Substitutions in an antibody Fv against bacterial NADH dehydrogenase

Target, a bacterial NADH dehydrogenase or one domain of it: MKKLYVCLGSACHLKGAEKIAKIFEEMIETHGLKDKIILKGSFCLGPCLEAVVIKFEDRIIKNVTPENAKEVFEKEILPLLED

Starting antibody: VH: EVQLVESGGGLVQPGGSLRLSCAASGFTFSEASMNWVRQAPGKGLEWVGEIKMKALGYTTHYAESVKGRFTISRDDSKNSLYLQMNSLKTEDTAVYYCARKALVEDDGEYIEDGLDPWGQGTTVTVSS VL: DIVMTQTPLSLSVTPGQPASISCKSSQSLVDSDGKTYLNWVLQKPGQSPQRLIYEASNRDSGVPDRFSGSGSGTDFTLKISRVEAEDVGVYYCMQSQAYYTFGQGTKLEIK

The two are predicted to dock like this:
């Protein structure tokens, strides 16, 4: 399975991370990807930004918010599953 | 010291229900995804399911053999993990372990991987 | 599902002699991040499982250096350089690439 990491850094972005994680799990289910993507947590040692960082297939995607999470999944994650 | 202690096992008839508990201590429970793993008498280990930590939305994931019959839940205010087992079958007879999803270092960060520690187990017997 | 196959299923070893356990996965456990999602777990008689090795070759805290893990891709080996009486138990390989699957276990006994 391919791993989708949500960064859970110690600076106060955890409320956004929980909502983003729920949106990603919904997208995984509705696109029939439960056998292809596993959601995991990552605890970064570096400085936290104002918004959540995610990692997919060695790509780091910054500035993810609950408001843009669906778009990020559709534009940045789904295309990497296509051959 | 990290400890996981399962309870609630017992004898139950096929078709019955049972609720297992796992009491956690020695770590920040809300920051850990948690798992149930079982071991039938004289057999190997079989993963049952996982519930994600709070920050990953508490979503649940199950082995195919238990989907629709078992429900994993947690109460972070009580440092407790639960397994609700319904429609029990004789093949559900096993020792049930709770296990914490571990963190491993990956290039300057910590990622979720593996299971450590494991609890001591609680025995479920499904028999007529 | 990722199938994990262990060989042998049973070992009987004279104290002080080496032991070797093989584990094969039905698909690669090396992900695009370069990490290997293979764990070794020991269940001593009457005890719960305990982690020995993570990421194929990293010993967990408190695990003696006579235990070593190796391999990549689909083929993995756990070696015990000098078996001691306390090493008795069942050894499982476990993949953590896609939730979890376990090998059948290898029972280690002292003769």
């Amino acid at each position: 399975m391919k791993k989708l990491y949500v960064c859970l850094g110690s600076a106060c972005h955890l409320k956004g991370a929980e909502k983003i994680a729920k949106i990603f799990e919904e997208m995984i289910e509705t696109h029939g990807l439960k056998d292809k993507i596993i959601l995991k947590g990552s605890f970064c040692l570096g400085p936290c930004l104002e918004a959540v960082v995610i990692k997919f297939e060695d790509r780091i995607i910054k500035n993810v918010t609950p408001e843009n999470a669906k778009e990020v999944f559709e534009k940045e994650i789904l295309p990497l599953l296509e051959d | 010291e990290v400890q996981l202690v399962e309870s609630g096992g017992g004898l139950v008839q096929p078709g019955g229900s049972l609720r297992l508990s796992c009491a956690a201590s020695g770590f920040t429970f809300s920051e850990a995804s948690m798992n149930w793993v079982r071991q039938a008498p004289g057999k190997g280990l079989e993963w049952v399911g996982e519930i994600k930590m709070k920050a990953l939305g508490y979503t649940t994931h199950y082995a195919e053999s238990v989907k629709g019959r078992f429900t994993i839940s947690r109460d972070d205010s009580k440092n407790s993990l639960y397994l609700q087992m319904n429609s029990l079958k004789t093949e559900d007879t096993a020792v049930y372990y709770c296990a914490r999803k571990a963190l491993v270092e990956d290039d300057g960060e910590y990622i979720e991987d593996g299971l450590d520690p494991w609890g001591q187990g609680t025995t479920v017997t499904v028999s007529s | 599902d990722i199938v994990m196959t262990q060989t042998p299923l049973s070992l009987s070893v004279t104290p002080g002699q080496p032991a070797s356990i093989s584990c094969k996965s039905s698909q690669s456990l090396v992900d695009s991040d370069g990490k290997t999602y293979l764990n070794w777990v020991l269940q001593k008689p009457g005890q719960s499982p305990q982690r020995l090795i993570y990421e194929a070759s990293n010993r967990d805290s408190g695990v003696p250096d006579r235990f070593s893990g190796s391999g990549s891709g689909t083929d993995f080996t756990l070696k015990i350089s000098r078996v001691e009486a306390e090493d008795v138990g069942v050894y499982y390989c476990m993949q953590s690439q896609a939730y979890y699957t376990f090998g059948q276990g290898t029972k280690l006994e002292i003769k």

The site centers on the target strand from I38 to C44 and the loop residue L45, flanked by neighboring strands and a helix. It mixes hydrophobic side chains with charged ones such as K3, K40, K55 and E57. Antibody residues are marked HC (heavy chain) or LC (light chain) and numbered sequentially along each chain; unmarked residues belong to the target.

All structures here are modelled, and all binding effects are computed from them rather than measured. Each mutant is made from and compared with the baseline, the best design so far.

Problem. HC K101, in CDR-H3, lies close to the like charge of K40. What is the expected affinity change for HC K101E?

Solution. An increase is expected, and this mutant becomes the baseline. The glutamate forms a salt bridge with K40, while HC D113 loses its own. Relief of the repulsion between two lysines is a likely reason for the gain.

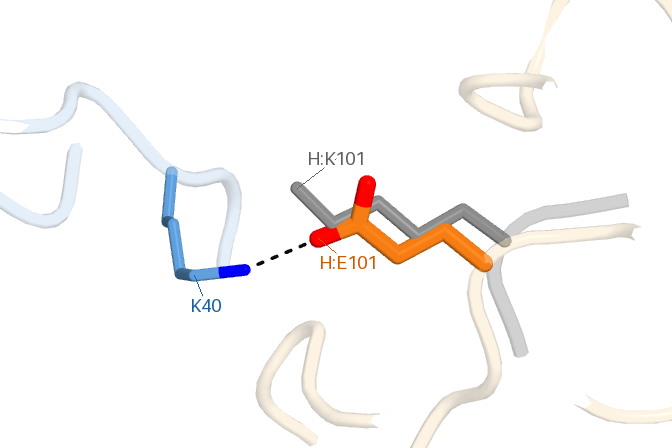
HC K101E beside K40, with the old side chain in gray, the new one in orange and the target in blue. These views use one predicted model apiece and draw its polar contacts as dashes; the text goes by what most predictions agree on, which may be fewer bonds.

Problem. HC E112, in CDR-H3, rests against K40 and G41. Its backbone hydrogen-bonds to both, and its side chain to the backbone of G41. For HC E112A, indicate the direction of any predicted change in binding.

Solution. Downward: binding is predicted to deteriorate, so the baseline stands. Alanine keeps only the backbone bond to K40. The glutamate side chain probably helps fasten the loop to the target strand.

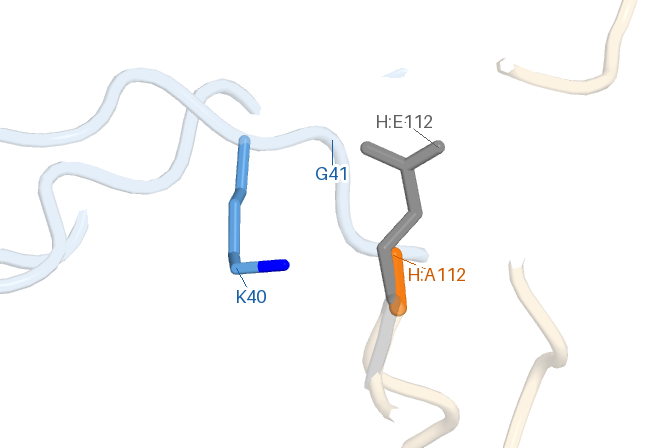
HC E112A with target residues K40 and G41.

Problem. In CDR-H3, HC E101 pairs with K40, and HC D106 grazes K55. Would the modelled antibody bind better or worse after HC E101W and HC D106N?

Solution. Far worse, by prediction, and neither substitution is kept. No reliable bound arrangement emerges, so there are no new contacts to read. Tryptophan may be too bulky here, but its effect cannot be separated from that of the asparagine.

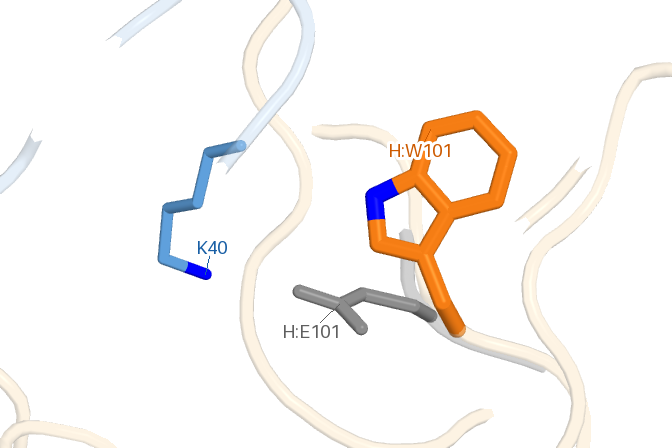
HC E101W with target residue K40.

Problem. LC Y100, in CDR-L3, makes marginal contact with K40. Is LC Y100F expected to increase affinity?

Solution. No; a decrease is expected, and tyrosine stays. Phenylalanine has no consistent contact with the target. The missing hydroxyl may matter locally, but the contacts do not clearly explain the loss.

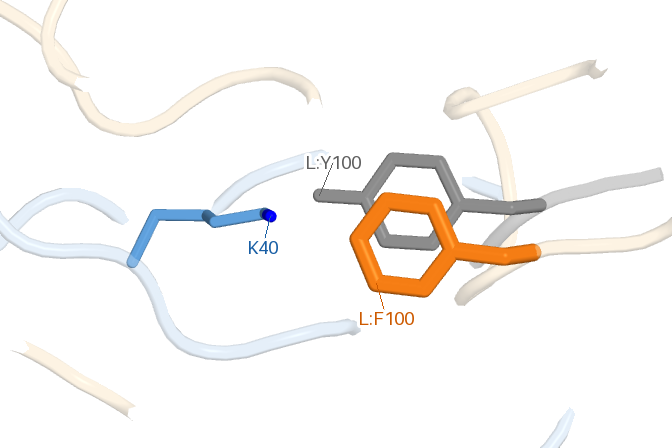
LC Y100F with target residue K40.

Problem. In CDR-H3, HC Y110 shares a backbone hydrogen bond with F43 and leans on L45, while HC I111 touches Y5. What is the expected affinity change for HC Y110R with HC I111T?

Solution. None to speak of is predicted, and the baseline stands. Arginine keeps the backbone bond but loses the L45 packing. Threonine touches both Y5 and S42, and HC K54 gains a salt bridge with E18. The gains and losses may cancel.

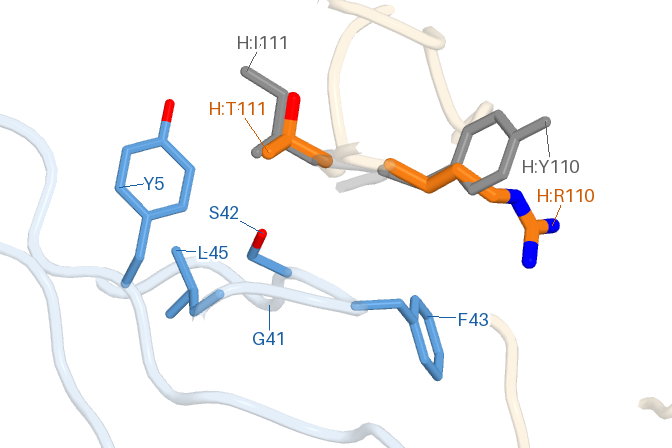
HC Y110R and HC I111T with Y5, S42, F43 and L45.

Problem. The baseline still has HC Y110, bonded to the F43 backbone and lying against L45. For HC Y110L, indicate the direction of any predicted change in binding.

Solution. Upward: predicted binding improves, and the leucine is carried forward. It makes the same contacts as tyrosine, so they do not explain the gain. A smaller hydrophobic side chain may simply fit more comfortably beside L45.

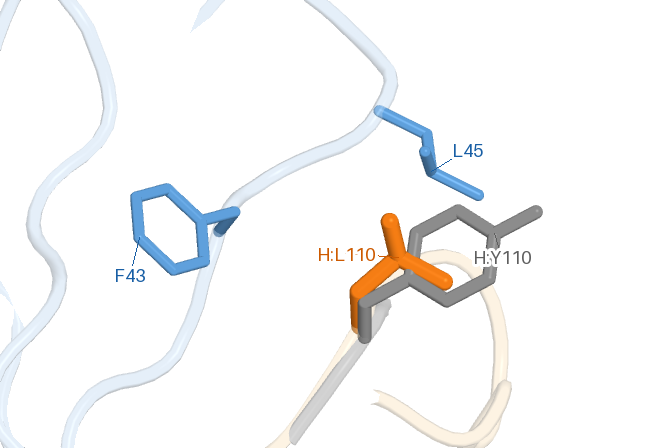
HC Y110L with target residues F43 and L45.

Problem. LC S32, in CDR-L1, brushes E57 and D58. Would the modelled antibody bind better or worse after LC S32N?

Solution. Neither; binding is expected to be similar, and serine stays. Asparagine touches E57 and hydrogen-bonds to it. Meanwhile LC D31 gains a salt bridge with K3 but nears the like charge of E57, which may offset the benefit.

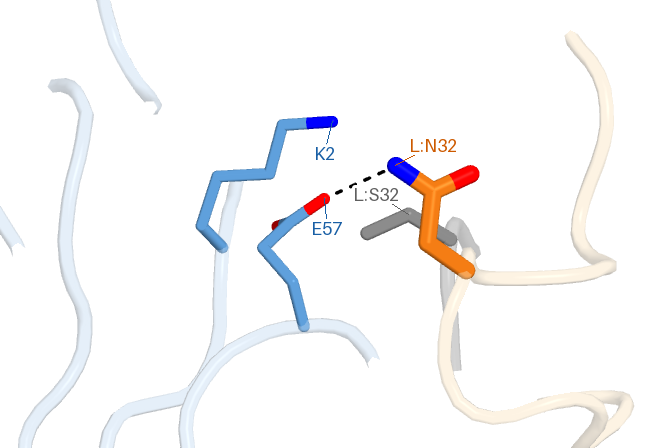
LC S32N with target residues K2 and E57.

Problem. HC G108, in CDR-H3, shares a backbone hydrogen bond with L45. LC S32 lightly contacts E57 and D58, and LC Y100 just reaches K40. Are HC G108E, LC S32I and LC Y100K together expected to increase affinity?

Solution. No; a large decrease is expected, and all three are dropped. The bond to L45 survives, isoleucine sits against E57, and lysine finds no stable target partner. Possible causes include lost glycine flexibility, a nonpolar group beside an acid and a new positive charge near K40, but none is isolated.

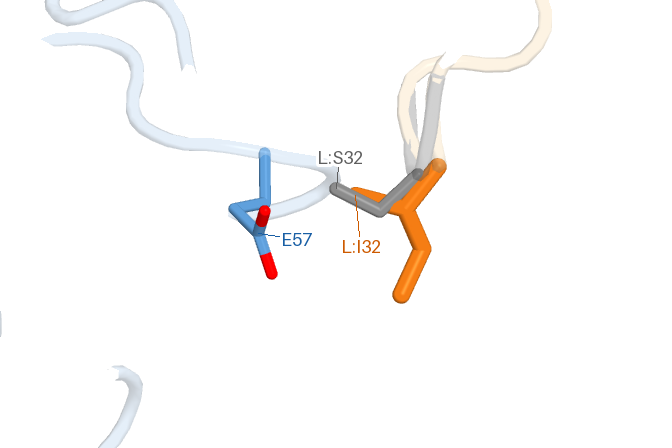
LC S32I with target residue E57.

Problem. HC E112 lies against G41 and bonds to its backbone through both main chain and side chain. What is the expected affinity change for HC E112V?

Solution. A large decrease is predicted, so glutamate stays. Valine only skims K40 and G41, and the backbone bonds from HC G108 to L45 and HC L110 to F43 disappear. Like alanine, valine cannot supply the side-chain hydrogen bond, and its branched shape may also push the loop out of alignment.

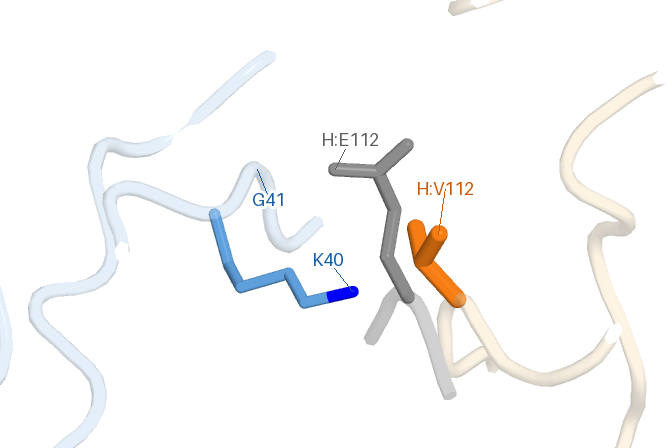
HC E112V with target residues K40 and G41.

Problem. HC E31, in CDR-H1, has only glancing contact with F43. For HC E31D, indicate the direction of any predicted change in binding.

Solution. No directional change is predicted, and the baseline stands. Aspartate meets F43 just as lightly. Shortening a peripheral side chain while keeping its charge probably disturbs little.

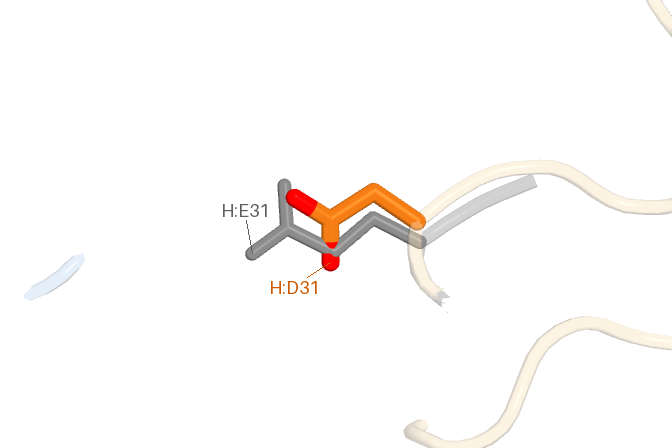
A close view of HC E31D.

Problem. HC K52, in CDR-H2, hydrogen-bonds to the L39 backbone near the positive K40. LC D31, in CDR-L1, grazes M1, K2 and K3. Would the modelled antibody bind better or worse after HC K52Y and LC D31E?

Solution. Neither; predicted binding is similar, and the pair is not kept. Tyrosine preserves the L39 bond, adds packing there and removes the charge conflict, while glutamate bonds to the M1 backbone. These contacts look helpful and do not explain the flat result.

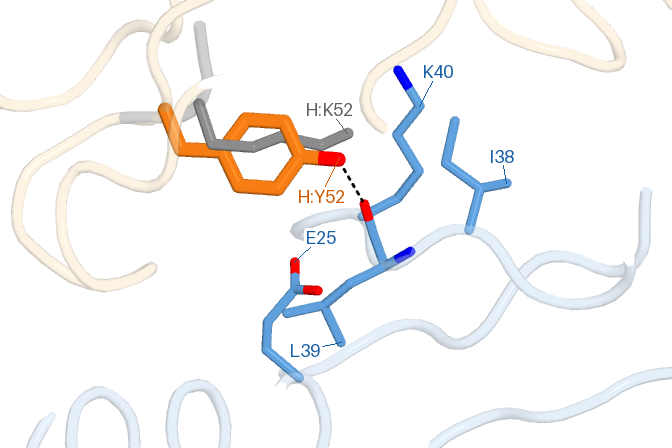
HC K52Y with E25, I38, L39 and K40.

Problem. HC G57, in CDR-H2, has no consistent target contact. HC E109, in CDR-H3, lies against K55 in a salt bridge, and LC K35, in CDR-L1, sits near that same lysine. Are HC G57V, HC E109F and LC K35R together expected to increase affinity?

Solution. Yes, an increase is expected, and all three enter the baseline. Valine meets A21 and K22 on the helix, phenylalanine settles against C44, V53 and I60, and arginine brushes Y5 without crowding K55. New hydrophobic packing plausibly outweighs the lost salt bridge, though no single substitution can take the credit.

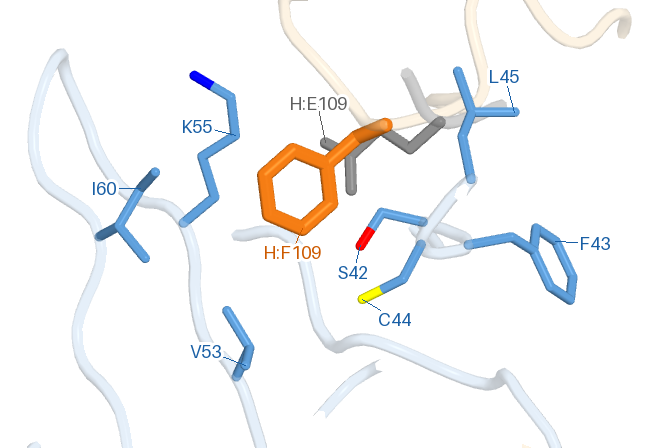
HC E109F with C44, V53, K55 and I60.

Problem. HC F109 now covers C44, V53 and I60. What is the expected affinity change for HC F109G?

Solution. A decrease is predicted, so phenylalanine stays. Glycine scarcely reaches F43 and C44, and L45 loses its contacts with HC E105, HC G108 and HC L110. This suggests that the ring both fills a hydrophobic patch and steadies the surrounding loop.

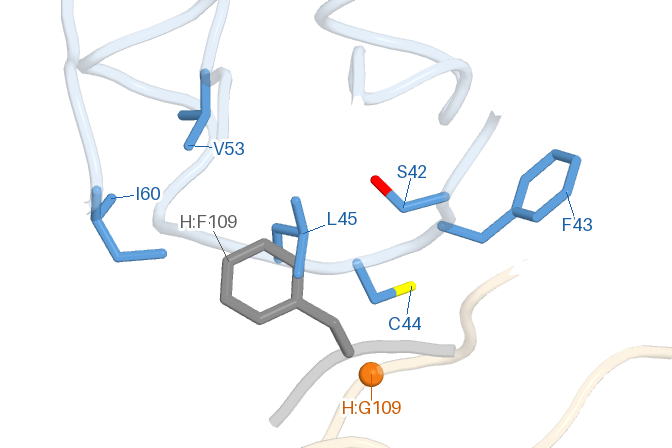
HC F109G with F43, C44, L45, V53 and I60.

Problem. HC A55, in CDR-H2, touches L8, and HC E105, in CDR-H3, rests on L45. For HC A55L with HC E105D, indicate the direction of any predicted change in binding.

Solution. Sharply downward, by prediction, and neither is kept. Leucine contacts L8 and E18, while the shorter aspartate hardly reaches L45. Crowding near the helix, weaker packing at L45, or both could be responsible.

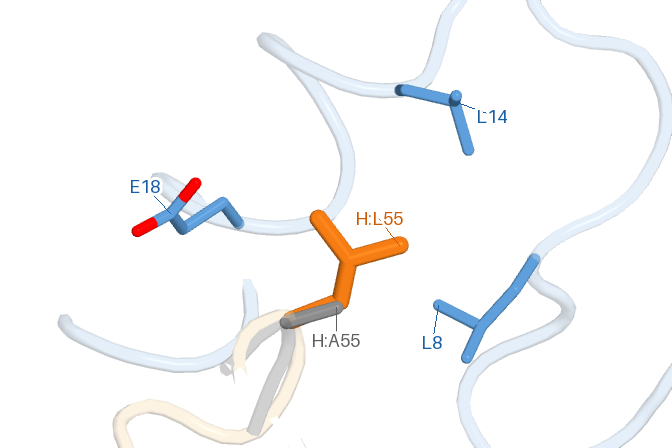
HC A55L with L8, L14 and E18.

Problem. HC A55 sits against L8, and HC E101 forms its salt bridge with K40. Would the modelled antibody bind better or worse after HC A55G and HC E101G?

Solution. Better, by prediction, and this mutant becomes the baseline. HC G55 only skims L8, A17, E18 and A21, and HC G101 has no stable target contact. HC E31 gains packing with F43, while HC K52 loses both its L39 bond and its closeness to K40. The contacts do not readily explain the gain, though the glycines may let the loops settle differently. The salt bridge appears dispensable here, so the earlier benefit of HC K101E may have come mainly from removing the lysine.

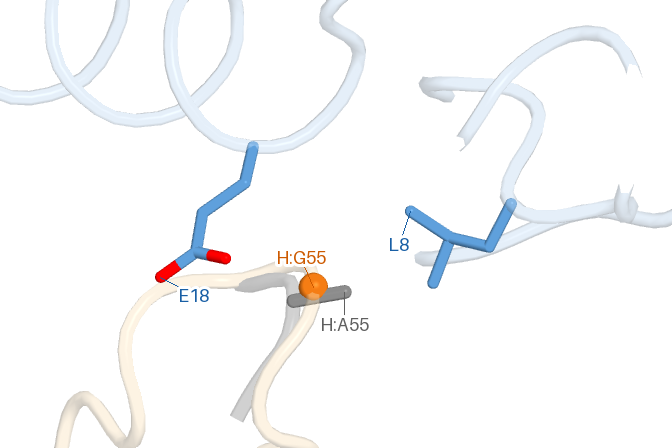
HC A55G with target residues L8 and E18.

The best design overall carries HC A55G, HC G57V, HC K101G, HC E109F, HC Y110L and LC K35R, and is predicted to bind far better than the starting antibody.

Final sequence: VH: EVQLVESGGGLVQPGGSLRLSCAASGFTFSEASMNWVRQAPGKGLEWVGEIKMKGLVYTTHYAESVKGRFTISRDDSKNSLYLQMNSLKTEDTAVYYCARGALVEDDGFLIEDGLDPWGQGTTVTVSS VL: DIVMTQTPLSLSVTPGQPASISCKSSQSLVDSDGRTYLNWVLQKPGQSPQRLIYEASNRDSGVPDRFSGSGSGTDFTLKISRVEAEDVGVYYCMQSQAYYTFGQGTKLEIK

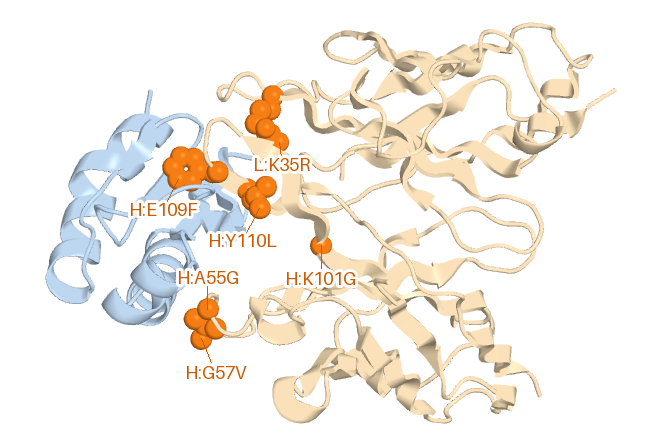
The final complex, with the target in pale blue, the antibody in pale orange and the side chains that differ from the start as orange spheres.

Against this target, the predictions favor a CDR-H3 whose backbone hydrogen-bonds to G41, F43 and L45 through HC E112, HC L110 and HC G108. They prefer glutamate at HC 112, where the side chain also reaches the target backbone, leucine over tyrosine at HC 110, and a large hydrophobic group such as phenylalanine at HC 109 to cover C44, V53 and I60.

Around that core, the favored design places the nonpolar HC M53 and HC L56 against L8, and HC V57 against the helix. LC Y37 and LC Q97 engage K3, and the polar LC S32 bonds to K2 and E57. Small residues appear to suit HC 55 and HC 101, although the two glycines are tested only together.

The predictions argue against lysine at HC 101, alanine or valine at HC 112, glycine at HC 109 and removing the hydroxyl of LC Y100. Bulk at HC 55 or HC 101 is also suspect, though only from combined substitutions. Extra hydrogen bonds from CDR-L1 at the rim bring no clear predicted gain.